Scientist: The target is a fimbrial protein from Enterobacterales: MSCTINAGSTIEVELGNIVTSQFVSQGEPPTNYTLKDVDITYHCDDPAAANAGKIKFSLTADQGVAAGSNNLIAKMLDRDDIGVRMFDQNNNDIVLDGSLDLPITLDSQGNGKISMTAAPVSTTSSRPQPGKFEGNVTVKMELR

The starting nanobody, numbered sequentially, is: EVQLVESGGGLVQAGGSLRLSCVASGITLGNYFLAWYRQPPGNERDWVATIRSTTTFYADSVKGRFTVSRDNAKNTLYLQMNSLEPEDTATYYCWDYRRGIWGQGTLVTVSS

Colleague: All structures and effects on binding here are a prediction model's presumably reasonable guesses, not measurements.

Scientist: Binder Y97, in CDR3, rests against target P29 and L35 and forms a backbone hydrogen bond with L35, while binder G100 grazes target T34. Is Y97Q with G100N a predicted improvement or a regression?

Colleague: A large regression. No reliable pose emerges, so contacts cannot show which edit is responsible.

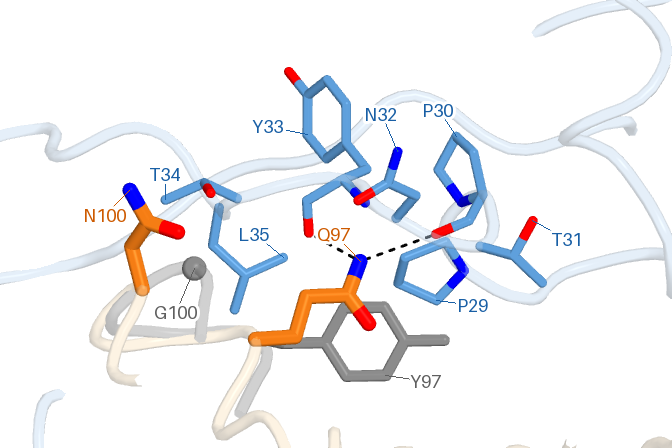
Y97Q and G100N near target P29, T34 and L35, with old side chains gray, new ones orange and target residues blue. In every panel, a dashed line is a polar contact in that particular model; the description keeps to bonds found in a majority of the models.

Scientist: Binder Y32, in CDR1, brushes target N91, and S53, in CDR2, hydrogen-bonds to target N92. Does combining Y32F, S53G and Y97Q enhance predicted affinity over the start?

Colleague: Yes, and all three carry forward. Q97 keeps the backbone bond to target L35 and adds hydrogen bonds to the backbone of target P30 and Y33, while binder F32 and G53 make no lasting contact. Binder N31 gains a bond to target N92, and binder W102 lets go of target N32. Glutamine's amide plausibly suits that exposed loop backbone, though no edit is isolated.

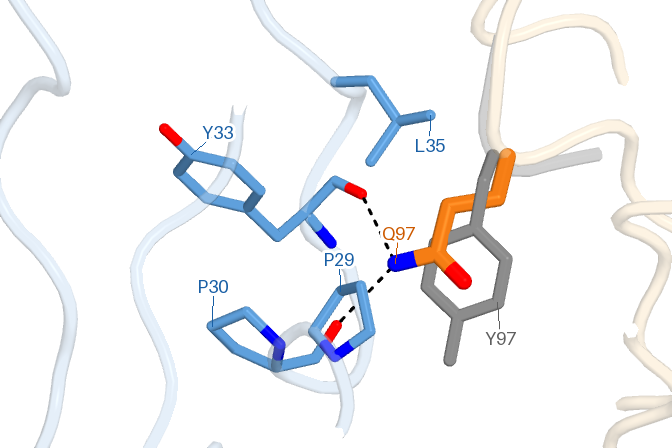
Y97Q beside target P29, P30, Y33 and L35.

Scientist: Binder F33 sits against target P29, L35, F87 and N91, and binder W95 against target N32 and Y33. Binder R98 meets target L35, Q89 and T117 and hydrogen-bonds to D88 and N91. Are F33W, W95Y and R98G together harmful or helpful?

Colleague: Very harmful, the predictions suggest, with no dependable pose. Resizing both aromatics while removing the arginine may spoil the fit.

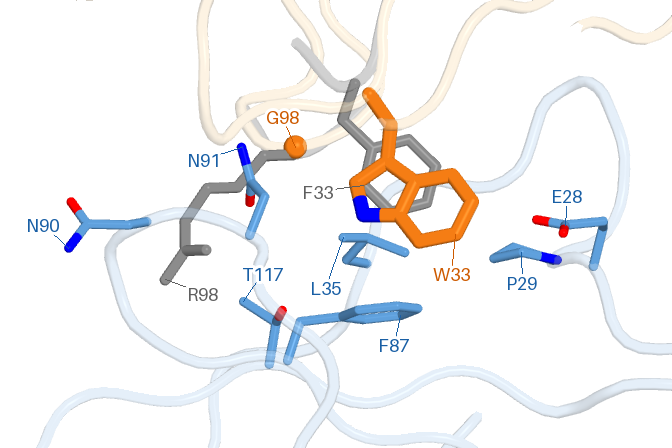
R98G and F33W overlaid on the earlier pose, near target P29, L35, F87 and T117.

Scientist: At two of those positions, is F33V with R98S an improvement or a regression in predicted binding?

Colleague: A severe regression, without a settled pose. Both side chains shrink, perhaps leaving the hydrophobic patch around target L35 and F87 poorly covered.

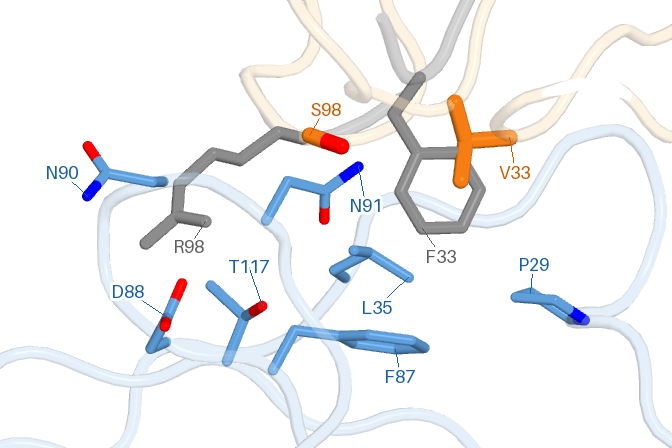
R98S and F33V near target P29, L35, F87 and T117.

Scientist: Binder R52, in CDR2, forms salt bridges with target E28 and D93, touches F87 and lies near the like-charged R85. Binder R99 and G100 skim target T34. Does the R52H, R99N, G100R variant show enhanced affinity?

Colleague: No, predicted affinity is greatly diminished, and the pose is uncertain. Lost salt bridges or the lost glycine could each contribute.

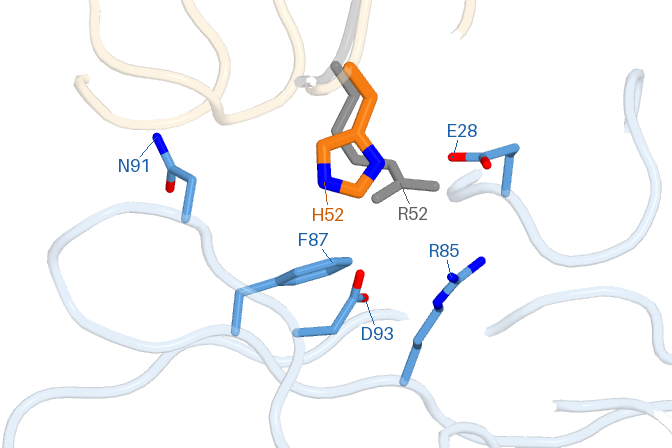
R52H overlaid on the earlier pose, near target E28, R85 and D93.

Scientist: Is G100N alone, at that glancing contact with target T34, harmful or helpful?

Colleague: Very harmful, apparently, as the model finds no convincing pose. So faint a contact doesn't explain it, but CDR3 may need a backbone shape that glycine permits. This edit could also account for the first variant's decline.

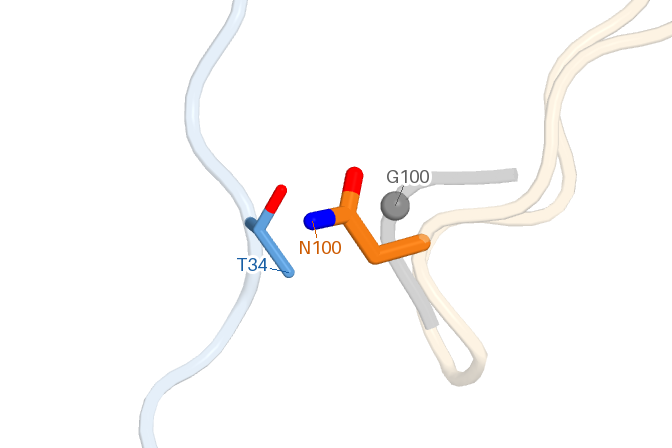
G100N overlaid on the earlier pose, beside target T34.

Scientist: Binder R99 also only just reaches target T34. Is R99E a predicted improvement or a regression?

Colleague: A regression. E99 still grazes T34, binder Q97 gains packing against target Y33, and binder R52 leaves target F87. Charge reversal may matter, but the contacts give no clear cause.

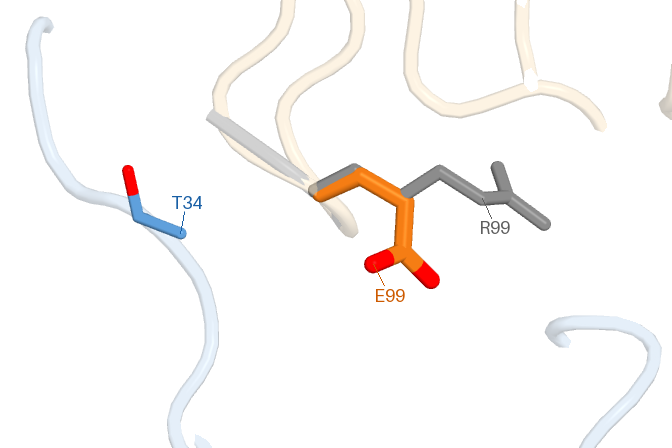
R99E beside target T34.

Scientist: Does R52N, replacing the arginine that bridges target E28 and D93, enhance predicted affinity?

Colleague: No, it is sharply diminished. N52 makes just a hydrogen bond to E28, which probably cannot make up for the salt bridges in this design.

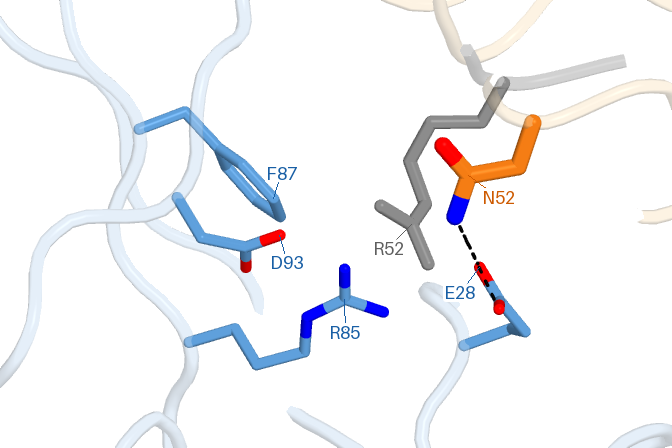
R52N near target E28, R85, F87 and D93.

Scientist: Binder N31, in CDR1, hydrogen-bonds with target N90, N91 and N92. Is N31Y harmful or helpful?

Colleague: Very harmful in the predictions, with no trustworthy pose. A bulky ring probably cannot fit this polar loop as a small amide does.

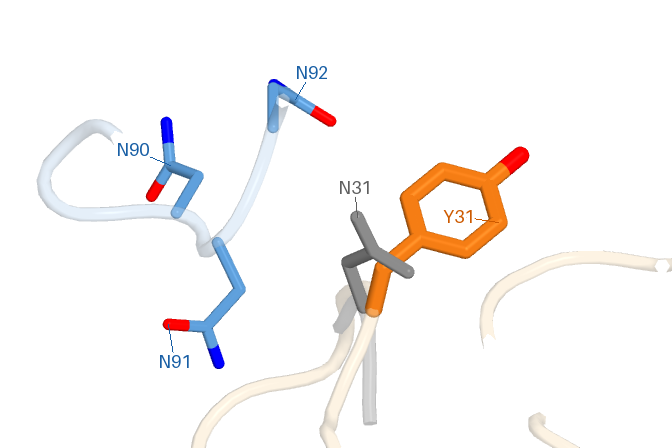
N31Y beside target N90, N91 and N92.

Scientist: Take N31D at that loop, F33W at the patch around target F87, and R99K near target T34. Is the combination a predicted improvement or a regression?

Colleague: A large regression, and the binder's placement is unclear. Tryptophan may crowd the patch, or aspartate may upset the hydrogen bonding, but the effects can't be separated.

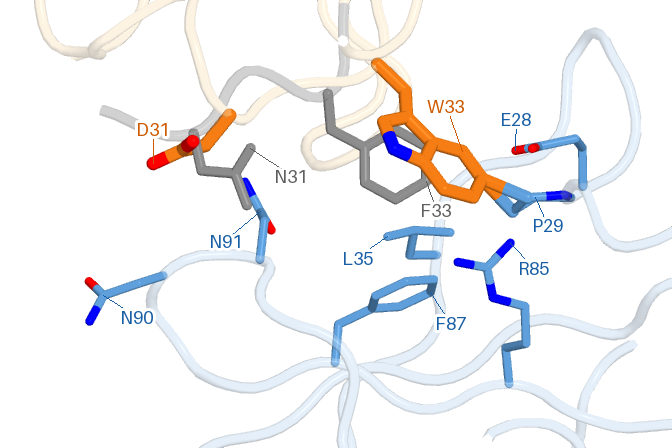
F33W and N31D near target P29, F87, N90 and N91.

Scientist: Binder Y58, in CDR2, has no consistent contact with the target. Does Y58S enhance predicted affinity over the best design so far?

Colleague: Yes, and it is kept. S58 makes no steady contact either, but its neighbour F57 now reaches target V24. The smaller residue may let CDR2 settle differently.

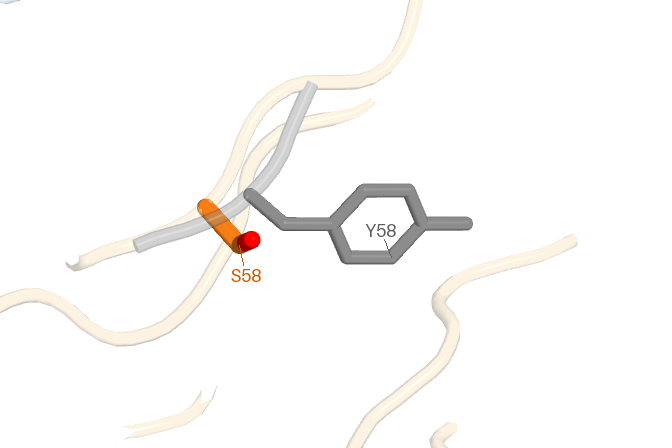
Y58S, with no target residue close enough to draw.

Scientist: With S58 in place, binder G100 still skims target T34. Is G100N harmful or helpful here?

Colleague: Again it is predicted to be very harmful, with no reliable pose. That supports the idea that the loop needs glycine's flexibility.

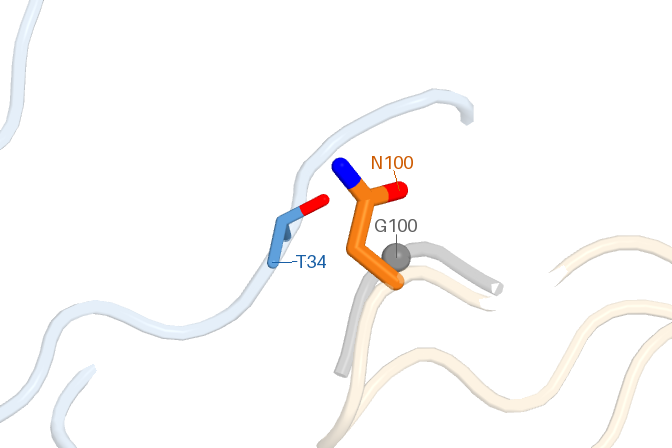
G100N superimposed on the earlier pose, next to target T34.

Scientist: Binder L34, in CDR1, makes no stable target contact, and binder R52 still pairs with target E28 and D93, close to R85. Is L34F with R52G a predicted improvement or a regression?

Colleague: An improvement, and both carry forward. Neither new residue holds a target contact, but binder F32 now lies against target Q89, N90 and N91. Binder F33 loses target L35, and binder R98 its bond to target N91. Relieving repulsion from R85 is an incomplete explanation, since R52N also removes that charge. Glycine, F34 or both may reposition CDR1.

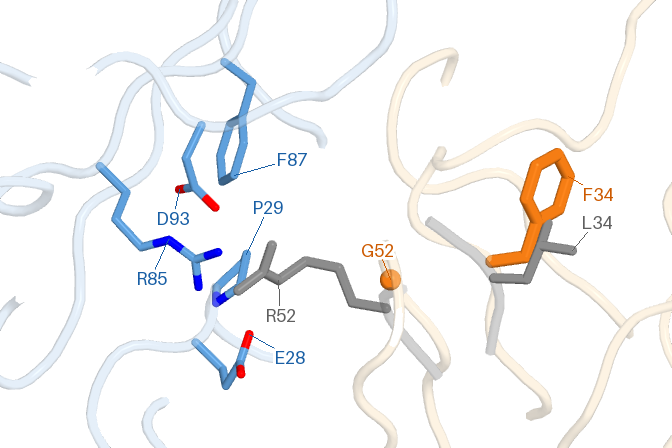
R52G and L34F near target E28, R85, F87 and D93.

Scientist: Binder N31 now bonds to target N91 and N92, and binder R98 lies along target L35 and T117. Does N31D with R98Y enhance affinity?

Colleague: No, modelled affinity falls steeply and no clear pose remains. Aspartate lacks the amide's hydrogen bond donor, and tyrosine may be too rigid to lie where arginine does.

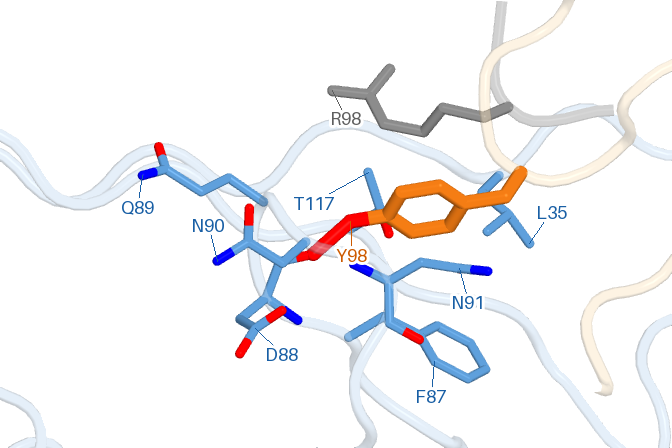
R98Y near target L35, Q89 and T117.

Scientist: Binder F32 covers target Q89 through N91, binder T55 brushes target E28, and binder F57 leans on target V24, S25 and E28. Are F32V, T55L and F57P together harmful or helpful?

Colleague: Very harmful, by prediction, leaving the pose unresolved. Losing both rings probably costs packing, and proline may distort CDR2.

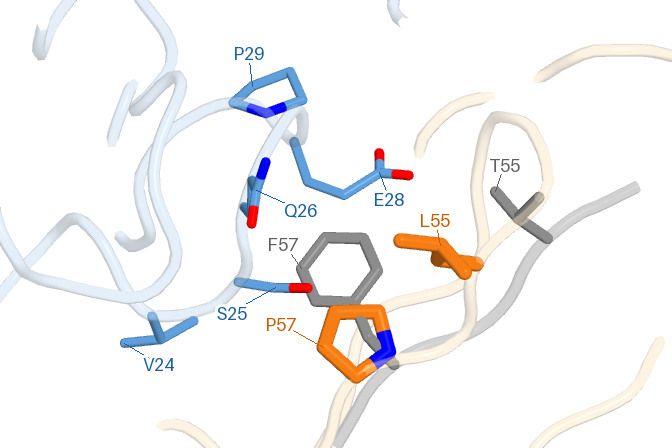
F57P and T55L near target V24, S25 and E28.

Scientist: What about T55Y, beside target E28, with R98Y, against target L35 and T117: a predicted improvement or a regression?

Colleague: A large regression, with no firm pose. R98Y is the suspect, since both variants containing it fare poorly, but neither isolates it.

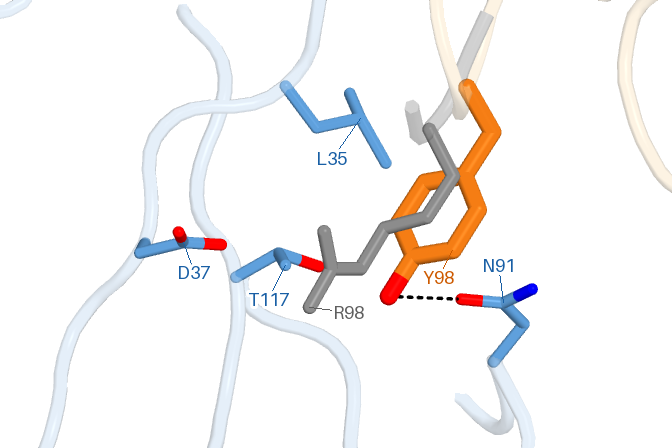
R98Y near target L35, D37, N91 and T117.

Scientist: F32Y and Q97Y restore the starting tyrosines, where F32 meets target Q89 through N91 and Q97 bonds to target P30, Y33 and L35. Is predicted affinity enhanced?

Colleague: No, it is much diminished, and the pose is doubtful. Tyrosine at 97 presumably loses the amide's hydrogen bonds, and an added hydroxyl at 32 may not fit.

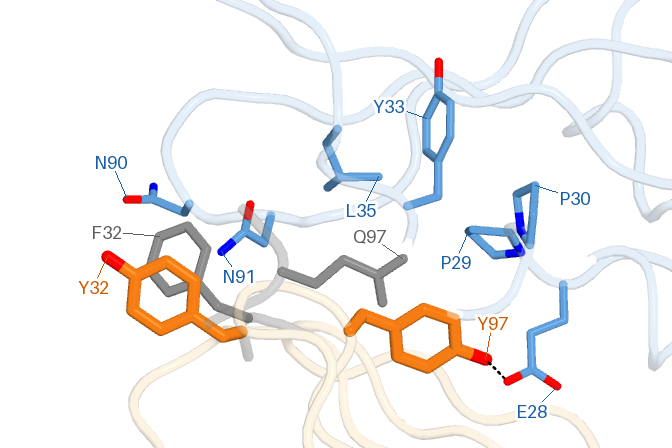
Q97Y and F32Y near target P30, Y33, L35 and N91.

Scientist: Binder F32 rests on the loop around target N90, binder F33 on target P29, F87 and N91, and binder F57 on target V24, S25 and E28. Is the F32N, F33E, F57K combination harmful or helpful?

Colleague: Very harmful, according to the model, which offers no credible pose. Polar and charged side chains probably cannot replace those broad aromatic faces.

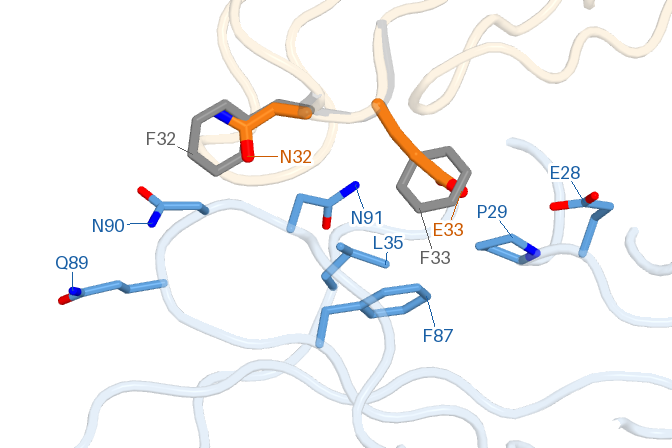
F33E and F32N overlaid on the earlier pose, near target P29, F87, Q89 and N91.

Scientist: Which design is best overall?

Colleague: The one carrying Y32F, L34F, R52G, S53G, Y58S and Y97Q, which has a confidently modelled interface and is predicted to bind far better than the start: EVQLVESGGGLVQAGGSLRLSCVASGITLGNFFFAWYRQPPGNERDWVATIGGTTTFSADSVKGRFTVSRDNAKNTLYLQMNSLEPEDTATYYCWDQRRGIWGQGTLVTVSS

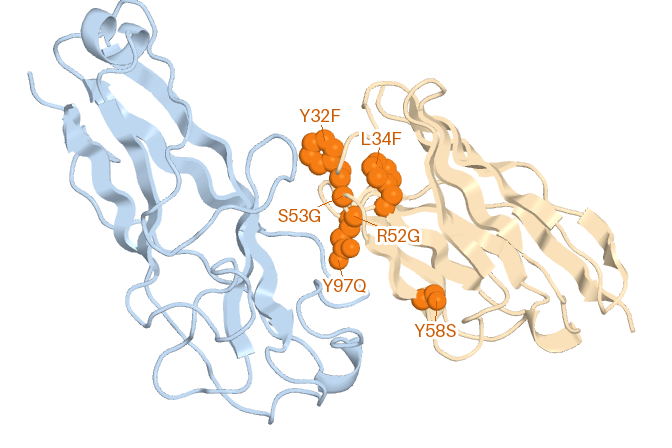
The final complex, with the target pale blue, the binder pale orange and side chains that differ from the start as orange spheres.

Scientist: What does this target want from a binder?

Colleague: The predictions favor aromatic rings spread over its loops. Binder F32 covers target Q89 through N91, binder F33 meets target P29 and the strand residue F87, binder F57 meets target V24, S25 and E28, and binder W95 covers target N32 through T34. Framework Y37 and W47 add contacts around target N32 and T31.

They also favor amides at binder 31 and 97 for hydrogen bonding, arginine at 98 along target L35 and T117, and glycine at 100. Serine at binder 58 seems to help indirectly, as may glycine at 52 paired with phenylalanine at 34, a combination that does without the salt bridges.

The clearest edits to avoid are N31Y, R52N, G100N and, less severely, R99E. Replacing the contacting aromatics, Q97 or R98 also looks unfavorable, though that evidence comes only from combined edits.